The target is a DUF306 domain-containing protein from Actinosynnema.

Target sequence: MPRPAAMTRLLLLAFLLTACGHAPASEPPPPRGAFTATAATSQGEPRPFAPGTEVRATFTDDGRLVVHGGCNTLSGQVDAGGGELTLTEPSTTEMACDDPRTEQDRFLTALLTATPTWRLDGDTLHLTTQDAGLTLTRD

Starting nanobody, numbered sequentially along the chain: QVQLQESGGGLVQPGGSLRLSCAASGSFSSILLVGWYRQPPGKQREWVATINSASNTKYADSVKGRFAISRDNAKNTVYLQMNDLKPEDTAVYYCNALTGRGSSWGQGTQVTVSS

Folding the sequences together gives this model.
């Protein structure tokens, strides 16, 4: 005796697999892993990095952001929802450095505490505020 | 370098209001970000609200529309106005401030919402 119920259940499974494509997934996954900064802007103009420094940002699996700014390290918890980075429980190291590296740390801290928008295009991460931007490439 | 003192906690009935203060003192150049956090009994500390140097504010979903963060730069003080308080808002409330020279926590102020 054929079992028509098995055919009907198979069609329902195919329908459910097709319907999974209609789930609203409007939020991209948060950035993960390590990035190295390649460009910065301030007031719409290119801003050079302090000589001899490398700016690195790591988004950890447990939701922390760690930024090496060339003198100090800024870290904290980060929420990437809604296309914006919200930094909470921030901390920073307190090394004394020359003026260019200190000014770079302040630039990065101001950008990151201004709730920048973020966009990830392949391996390129863009962080943008009204007055500043940072472009980073995945390591 | 920066020292923080919270005040304004206490016992309040449900639906009541409190205003917390976070007063900053000591040696610092500017305050870049201030946050309020709370630790409910037996739970981990959780974020409540932040205000940055441009007075942009952000709130946790659980307090939106009931709490308001503000700052008075002349007094180096940040406030948390808490309205329509609920038993779930019972916690020790802490402030954290990020400056150009690092960050600091206050020692906390107890808020208890009970009949």
């Amino acid at each position: 005796m054929p079992r028509p119920a098995a055919m009907t259940r198979l069609l329902l499974l195919a329908f459910l697999l097709t319907a999974c494509g209609h789930a609203p997934a409007s939020e991209p996954p948060p950035p993960r892993g390590a990035f190295t900064a390649t460009a910065a802007t301030s007031q719409g103009e290119p801003r050079p990095f302090a000589p001899g420094t490398e700016v690195r940002a790591t988004f950890t699996d447990d939701g922390r952001l760690v930024v090496h700014g060339g003198c100090n390290t800024l870290s904290g918890q980060v929420d990437a929802g809604g296309g914006e980075l919200t930094l909470t429980e921030p901390s920073t190291t307190e090394m004394a450095c020359d003026d260019p590296r200190t000014e770079q740390d302040r630039f990065l801290t101001a950008l990151l505490t201004a709730t920048p928008t973020w966009r990830l295009d392949g391996d390129t991460l863009h962080l943008t505020t009204q007055d500043a931007g940072l472009t980073l490439t995945r390591d | 370098q920066v020292q923080l003192q919270e005040s304004g906690g206490g016992l309040v009935q449900p639906g009541g209001s409190l205003r917390l203060s976070c007063a900053a003192s000591g040696s610092f150049s500017s305050i870049l970000l201030v946050g309020w956090y709370r630790q409910p009994p037996g739970k981990q500390r959780e974020w409540v609200a932040t205000i940055n140097s441009a007075s942009n504010t952000k709130y946790a979903d659980s307090v939106k529309g009931r709490f308001a963060i503000s700052r008075d730069n002349a007094k180096n003080t940040v406030y948390l106005q808490m309205n329509d308080l609920k038993p779930e808002d019972t916690a020790v409330y802490y402030c954290n401030a990020l400056t150009g020279r690092g960050s600091s926590w206050g020692q906390g102020t107890q808020v208890t919402v009970s009949s």

Nothing here is measured: all structures and binding effects are computational predictions.

## Round 1: Positions 96 and 102

Does the p.Asn96Ser+p.Gly102Phe variant hold onto the target as well as the starting design? No, it is predicted to hold on far less well, and the start remains the current lead.

In the binder's CDR3 loop, Asn96 only grazes target Pro90, and Gly102 grazes target Thr92 and Glu94. The variant has no reliable pose. Replacing glycine with a bulky ring could restrict the loop, but neither mutation is tested alone.

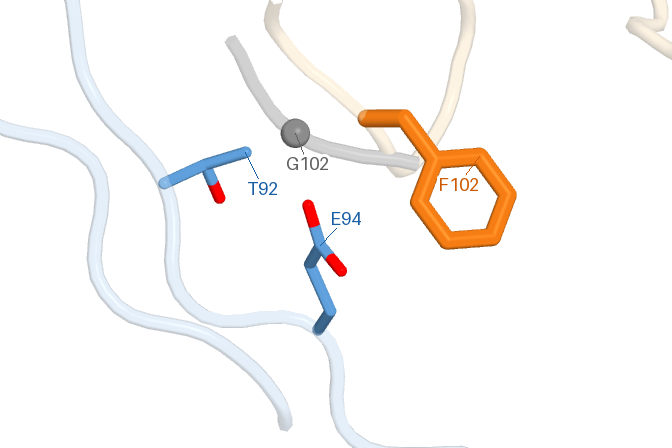
The p.Gly102Phe site near target Thr92 and Glu94, with the old side chain gray, the new one orange and target residues blue. Throughout, dashed lines are the polar contacts of just the one model drawn; some don't hold up in repeat predictions, and the text doesn't count them.

## Round 2: Position 103

How does p.Ser103Asn change affinity for the target? It is predicted to lower it sharply, so the mutation is dropped.

The binder's Ser103, in CDR3, hydrogen-bonds to the backbone of target Pro90. With asparagine, the complex cannot be modelled with confidence. Both side chains can donate a hydrogen bond, so the contacts alone do not explain the loss.

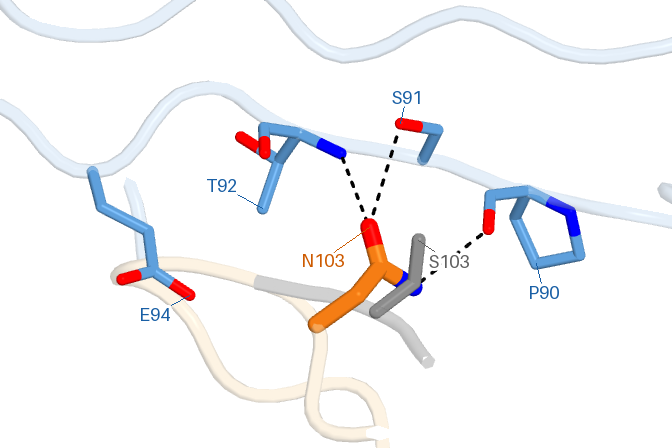
The p.Ser103Asn site with target Pro90, Ser91, Thr92 and Glu94.

## Round 3: Positions 55, 56 and 98

Would p.Ser55Gly+p.Asn56Arg+p.Leu98Phe be worth keeping for binding? Yes, predicted binding improves, and this variant becomes the current lead.

In the binder's CDR2, position 55 has no lasting target contact before or after, while Arg56 forms a salt bridge with target Glu84 that asparagine could not. In CDR3, Leu98 rests on target Pro90, whereas Phe98 also reaches Leu74, Ser91, Thr92 and Thr113. The broad ring and the charge pair both plausibly help, despite binder Arg101 now lying near the like-charged target Arg106.

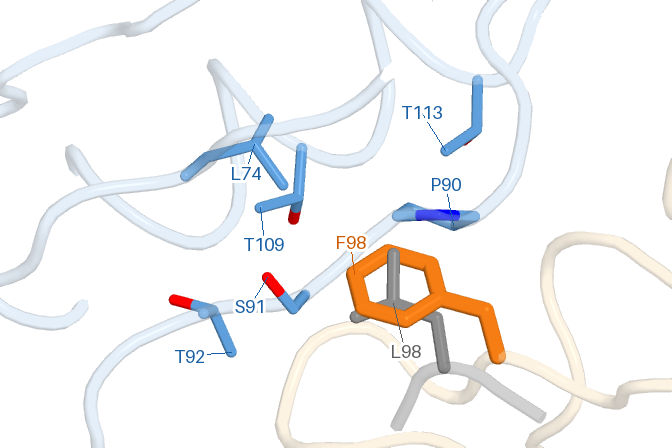
The p.Leu98Phe site with target Leu74, Pro90, Ser91, Thr92, Thr109 and Thr113.

## Round 4: Position 98

Is p.Phe98Met an improvement over the current lead? No, it is a large step backward in predicted binding.

Methionine covers much of the same target patch, trading Thr113 for Thr109. Elsewhere, binder Leu32 gains target Ala110, and binder Lys58 loses target Thr115. Such modest shifts hardly account for the drop, which suggests that a flat, rigid ring fits this surface better than a flexible chain.

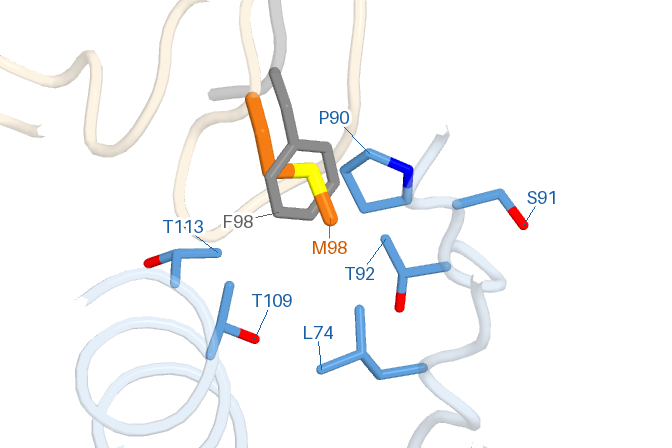
The p.Phe98Met site with target Leu74, Pro90, Ser91, Thr92, Thr109 and Thr113.

## Round 5: Positions 50, 101 and 103

What would you expect p.Thr50Asp+p.Arg101Glu+p.Ser103Tyr to do to binding strength? The prediction is a severe weakening, so the current lead stays.

The binder's Thr50, in CDR2, skims the target strand from Thr86 to Thr88, and its Ser103 now only brushes target Pro90. Reversing the charge of binder Arg101 might relieve repulsion from target Arg106, but no dependable pose emerges. Burying an aspartate or crowding in a tyrosine could outweigh any such benefit.

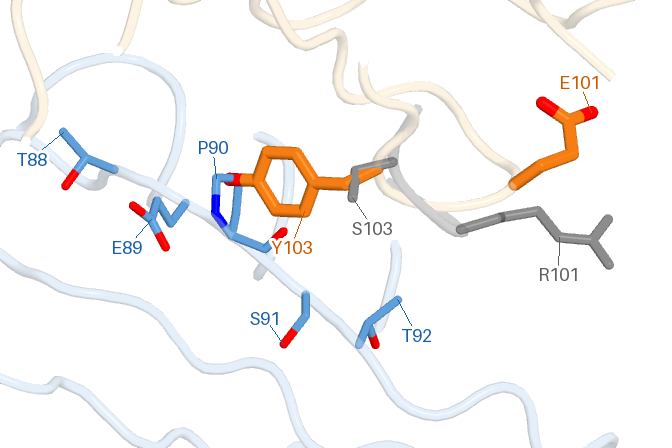
The p.Ser103Tyr and p.Arg101Glu sites, overlaid on the earlier design's pose, with target Thr88 through Thr92.

## Round 6: Positions 33 and 101

True or false: p.Leu33Phe+p.Arg101Tyr binds less tightly than the current lead. True, by a wide margin in the prediction, and it is set aside.

The binder's Leu33, in CDR1, sits against target Pro90, and Tyr101 would remove the positive charge near target Arg106. The variant's placement is uncertain, however. There may be no room for another ring beside Pro90, though the tyrosine could also be responsible.

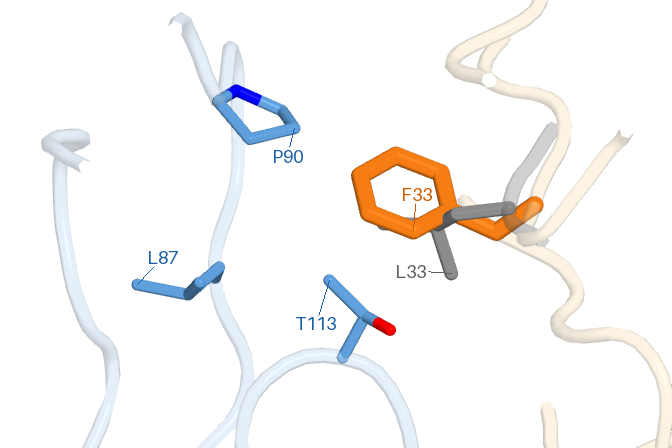
The p.Leu33Phe site with target Leu87, Pro90 and Thr113.

## Round 7: Positions 32 and 100

Does p.Leu32Tyr+p.Gly100His hold onto the target as well as before? Yes, about as well in the prediction, but without a gain it is not adopted.

In CDR1, binder Leu32 touches target Thr109, and tyrosine extends along that helix to Ala110 and Thr113. Binder Gly100 scarcely meets target Thr92 and Thr109, while histidine lies against target Arg106 and hydrogen-bonds to it. Binder Arg101 also leaves Arg106's vicinity. The helix appears to accept larger side chains, but added contacts need not improve a design.

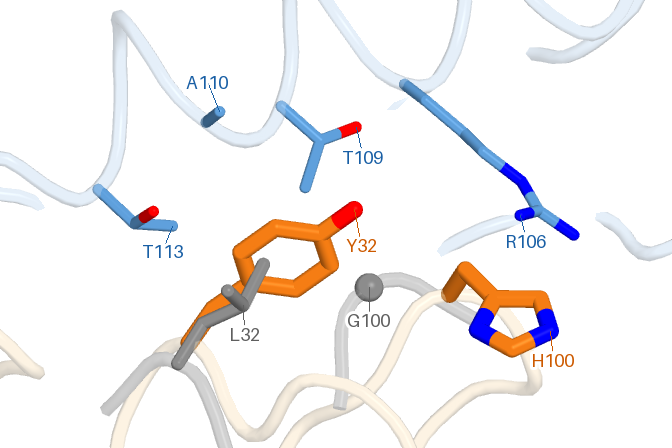
The p.Leu32Tyr and p.Gly100His sites with target Arg106, Thr109, Ala110 and Thr113.

## Round 8: Position 52

How does p.Asn52Lys change affinity? Computed affinity falls steeply, and asparagine stays.

The binder's Asn52, in CDR2, lightly touches target Thr113, Ala114 and Thr115. With lysine, no trustworthy pose is found. These target residues are all uncharged, so a long, positive side chain may have neither space nor a partner there.

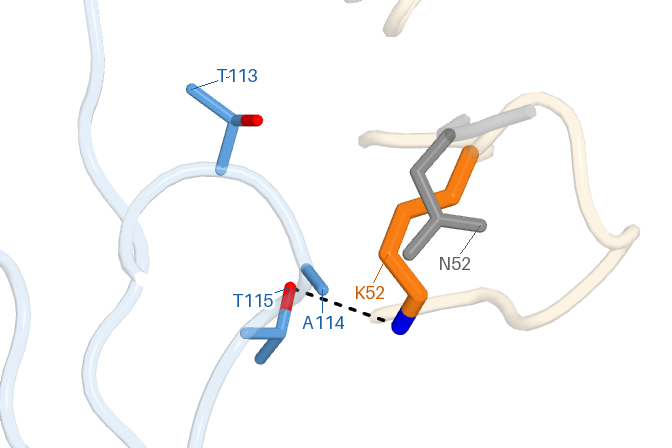
The p.Asn52Lys site with target Thr113, Ala114 and Thr115.

## Round 9: Positions 56 and 58

Would p.Arg56Ile+p.Lys58Thr be worth keeping? Not especially: predicted binding barely changes, and the current lead stands.

Both original CDR2 residues form salt bridges with target Glu84, and Lys58 also lies on target Thr86 and Thr115. In their place, Ile56 meets Thr115 and Thr58 hydrogen-bonds to Thr86. Binder Trp47 and Phe98 gain target Asp79 and Thr109, respectively, while binder Leu32 and Leu33 lose Thr109 and Pro90. The salt bridges thus seem replaceable, perhaps because water competes for them.

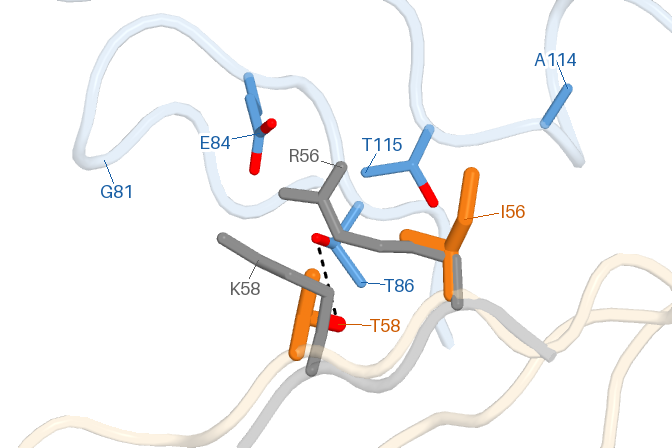
The p.Lys58Thr and p.Arg56Ile sites with target Gly81, Glu84, Thr86, Ala114 and Thr115.

## Round 10: Position 102

Is p.Gly102Met an improvement over the current lead? No, its predicted binding is on par, so glycine remains.

Binder Gly102 grazes target Thr92 and Glu94, and methionine grazes only Glu94, while binder Phe98 loses target Ser91. The new side chain probably stays mostly in solvent, where its hydrophobic surface contributes little.

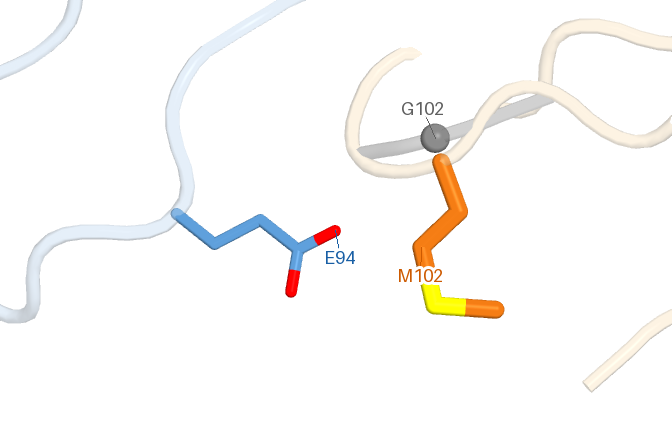
The p.Gly102Met site with target Glu94.

## Round 11: Positions 50 and 102

What, if anything, should p.Thr50Arg+p.Gly102Leu do to binding strength? It is expected to weaken it greatly and is not carried forward.

Binder Thr50 just reaches target Thr86 to Thr88, and binder Gly102 just reaches Thr92 and Glu94. The variant yields no convincing pose. Since position 102 tolerates methionine, a bulky arginine against the target strand is the likelier cause, although branched leucine is not ruled out.

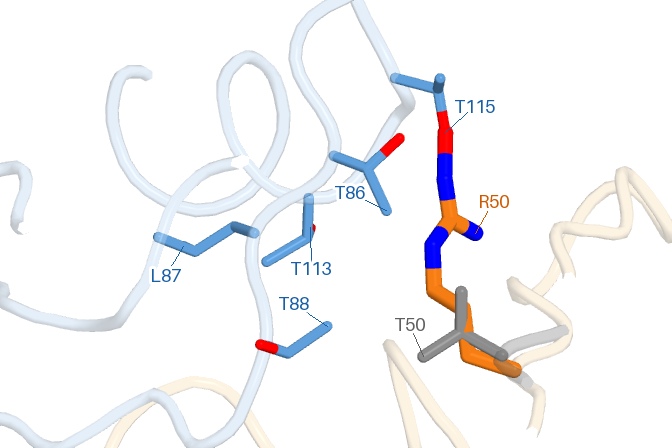
The p.Thr50Arg site with target Thr86, Leu87, Thr88, Thr113 and Thr115.

## Round 12: Position 103

True or false: p.Ser103Asn, made in the current lead, binds less tightly than that lead. False; it is predicted to bind more tightly and becomes the current lead.

Where serine only brushes target Pro90, asparagine hydrogen-bonds to its backbone. Binder Asn52 gains a hydrogen bond to target Thr115, and binder Trp47 shifts from target Thr86 toward Glu89. Binder Lys58 swaps target Glu84 for Asp79, and binder Arg45 loses its salt bridge with Glu89.

The same mutation fares badly in round 2, where serine already makes the Pro90 bond. The round 3 mutations may have shifted the loop so that a longer side chain now fits.

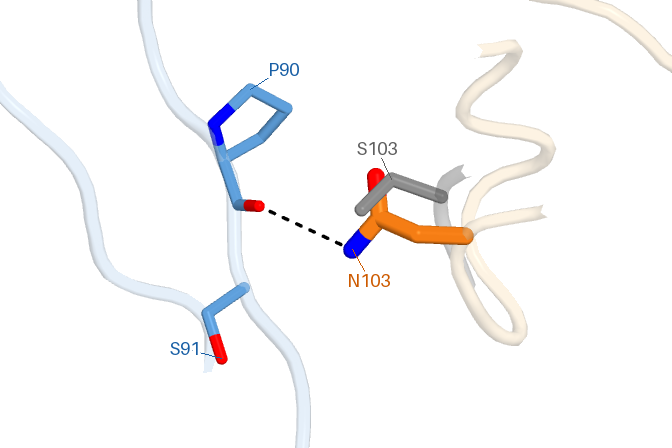
The p.Ser103Asn site with target Pro90 and Ser91.

## Round 13: Positions 52 and 98

Does p.Asn52Arg+p.Phe98Leu hold on as well as before? No, its predicted hold is much weaker, and both mutations are discarded.

Binder Asn52 now hydrogen-bonds to target Thr115 and the backbone of Thr113, while binder Phe98 covers Leu74, Pro90, Thr92, Thr109 and Thr113. The variant cannot be placed reliably. Either mutation could hurt: arginine repeats the length and charge of round 8's lysine, and leucine removes the ring.

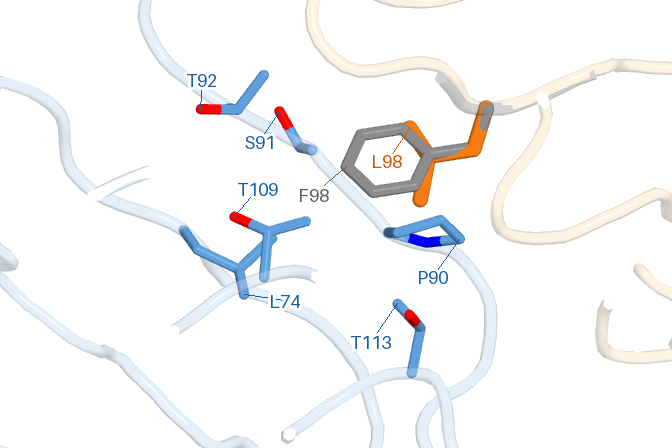
The p.Phe98Leu site, overlaid on the earlier design's pose, with target Leu74, Pro90 through Thr92, Thr109 and Thr113.

## Round 14: Positions 98, 100 and 103

How does p.Phe98Asn+p.Gly100Leu+p.Asn103Phe change affinity? It lowers predicted affinity drastically, leaving the current lead in place.

No credible pose remains. Binder Asn98 would offer a small polar group to the patch around target Leu74 and Pro90, and Phe103's side chain cannot hydrogen-bond to Pro90. Leu100 adds bulk where glycine skims target Thr92 and Thr109. Their separate effects are unknown.

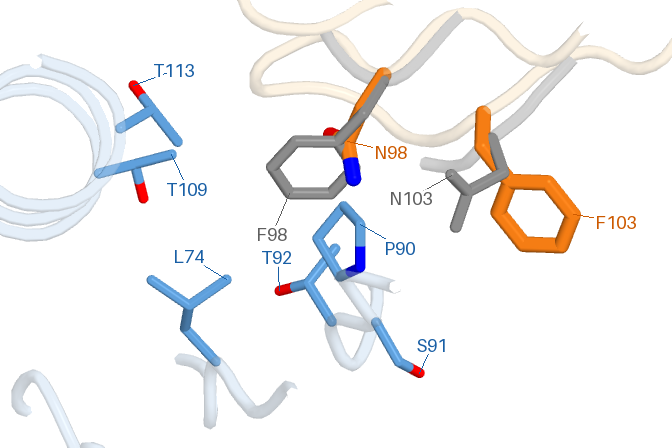
The p.Phe98Asn and p.Asn103Phe sites, overlaid on the earlier design's pose, with target Leu74, Pro90 through Thr92, Thr109 and Thr113.

## Round 15: Positions 98, 100 and 101

Would p.Phe98Ile+p.Gly100Asn+p.Arg101Tyr be worth keeping? No, modelled binding declines heavily.

Of the ring's broad footprint, binder Ile98 keeps only target Pro90. Binder Asn100 and Tyr101 merely brush target Arg106 and Glu94, respectively. Binder Leu32 and Asn52 lose their hold on target Thr113, and Lys58 no longer rests against Asp79. Losing the ring plausibly loosens the interface, though the other mutations may contribute.

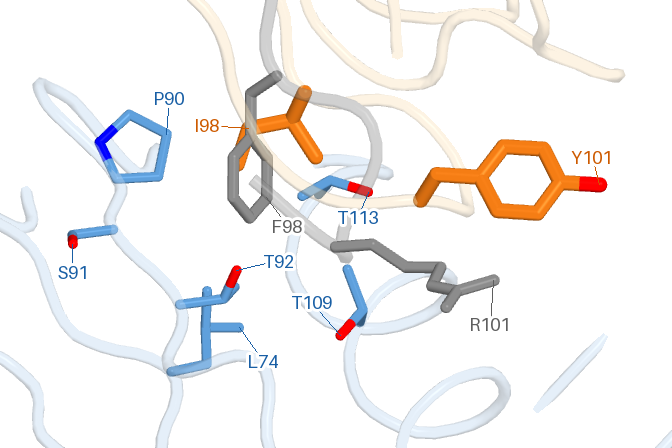
The p.Phe98Ile and p.Arg101Tyr sites with target Leu74, Pro90 through Thr92, Thr109 and Thr113.

## Round 16: Positions 32 and 58

Is p.Leu32Asp+p.Lys58Arg an improvement over the current lead? No, the prediction puts it far behind.

Binder Leu32 lies on target Thr109 and Thr113, while binder Lys58 pairs with Asp79 and rests on Thr86 and Thr88. The variant has no well-defined pose. Arginine preserves the charge, so suspicion falls more on aspartate, which would be costly to bury against the helix.

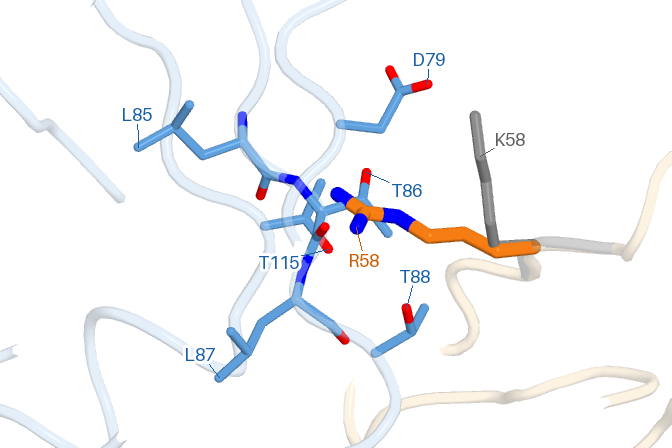
The p.Lys58Arg site, overlaid on the earlier design's pose, with target Asp79, Leu85 through Thr88 and Thr115.

## Round 17: Positions 58 and 100

What would you expect p.Lys58Ile+p.Gly100Ala to do to binding strength? It is predicted to strengthen it, and the variant becomes the current lead.

Binder Ile58 gives up lysine's salt bridge and its contact with target Thr88, but still packs against Asp79 and Thr86. Where glycine hardly touches the target, Ala100 settles against Arg106 and Thr109, and binder Phe98 regains target Ser91. Compact nonpolar groups appear to suit these surfaces, though the gain belongs to the pair.

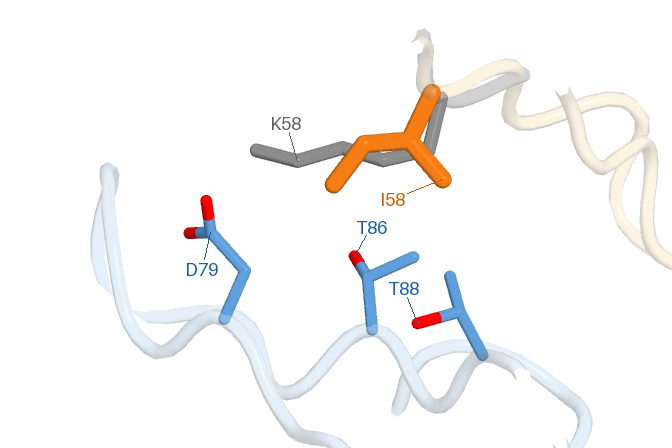
The p.Lys58Ile site with target Asp79, Thr86 and Thr88.

## What this target wants

The best design carries p.Ser55Gly+p.Asn56Arg+p.Lys58Ile+p.Leu98Phe+p.Gly100Ala+p.Ser103Asn. It has a confidently modelled interface and far better predicted binding than the start.

Final sequence: QVQLQESGGGLVQPGGSLRLSCAASGSFSSILLVGWYRQPPGKQREWVATINSAGRTIYADSVKGRFAISRDNAKNTVYLQMNDLKPEDTAVYYCNAFTARGNSWGQGTQVTVSS

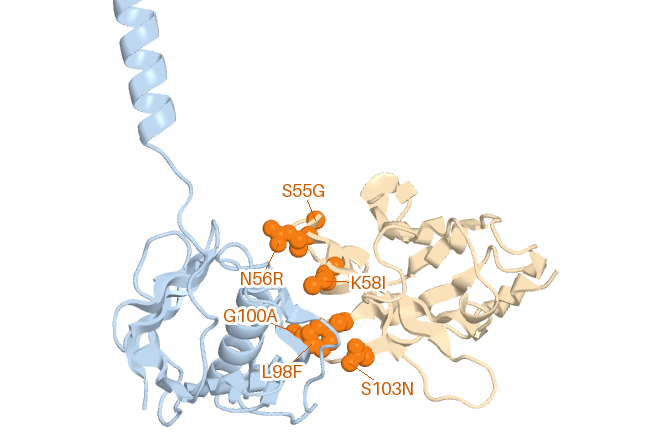
The final complex, with the target pale blue, the binder pale orange and side chains that differ from the start as orange spheres.

The predictions favor phenylalanine at binder position 98, spanning target Leu74, Pro90 to Thr92, Thr109 and Thr113. With that ring present, they favor Asn103 for bonding to the Pro90 backbone. Binder Asn52 supplies a short, neutral hydrogen-bonding partner for target Thr113 and Thr115.

Around these, the models favor close packing: binder Leu32, Leu33 and Ala100 against the target helix, and Thr50, Ile58 and framework Tyr37 and Trp47 along target Thr86 to Glu89. Binder Arg56 pairs with target Glu84, although that salt bridge appears replaceable.

The predictions argue against removing the ring at binder position 98 or placing a long, positive side chain at 52. Charges at 32 or 50 and rings at 33 or 103 also look unfavorable, but that evidence comes only from combined mutations.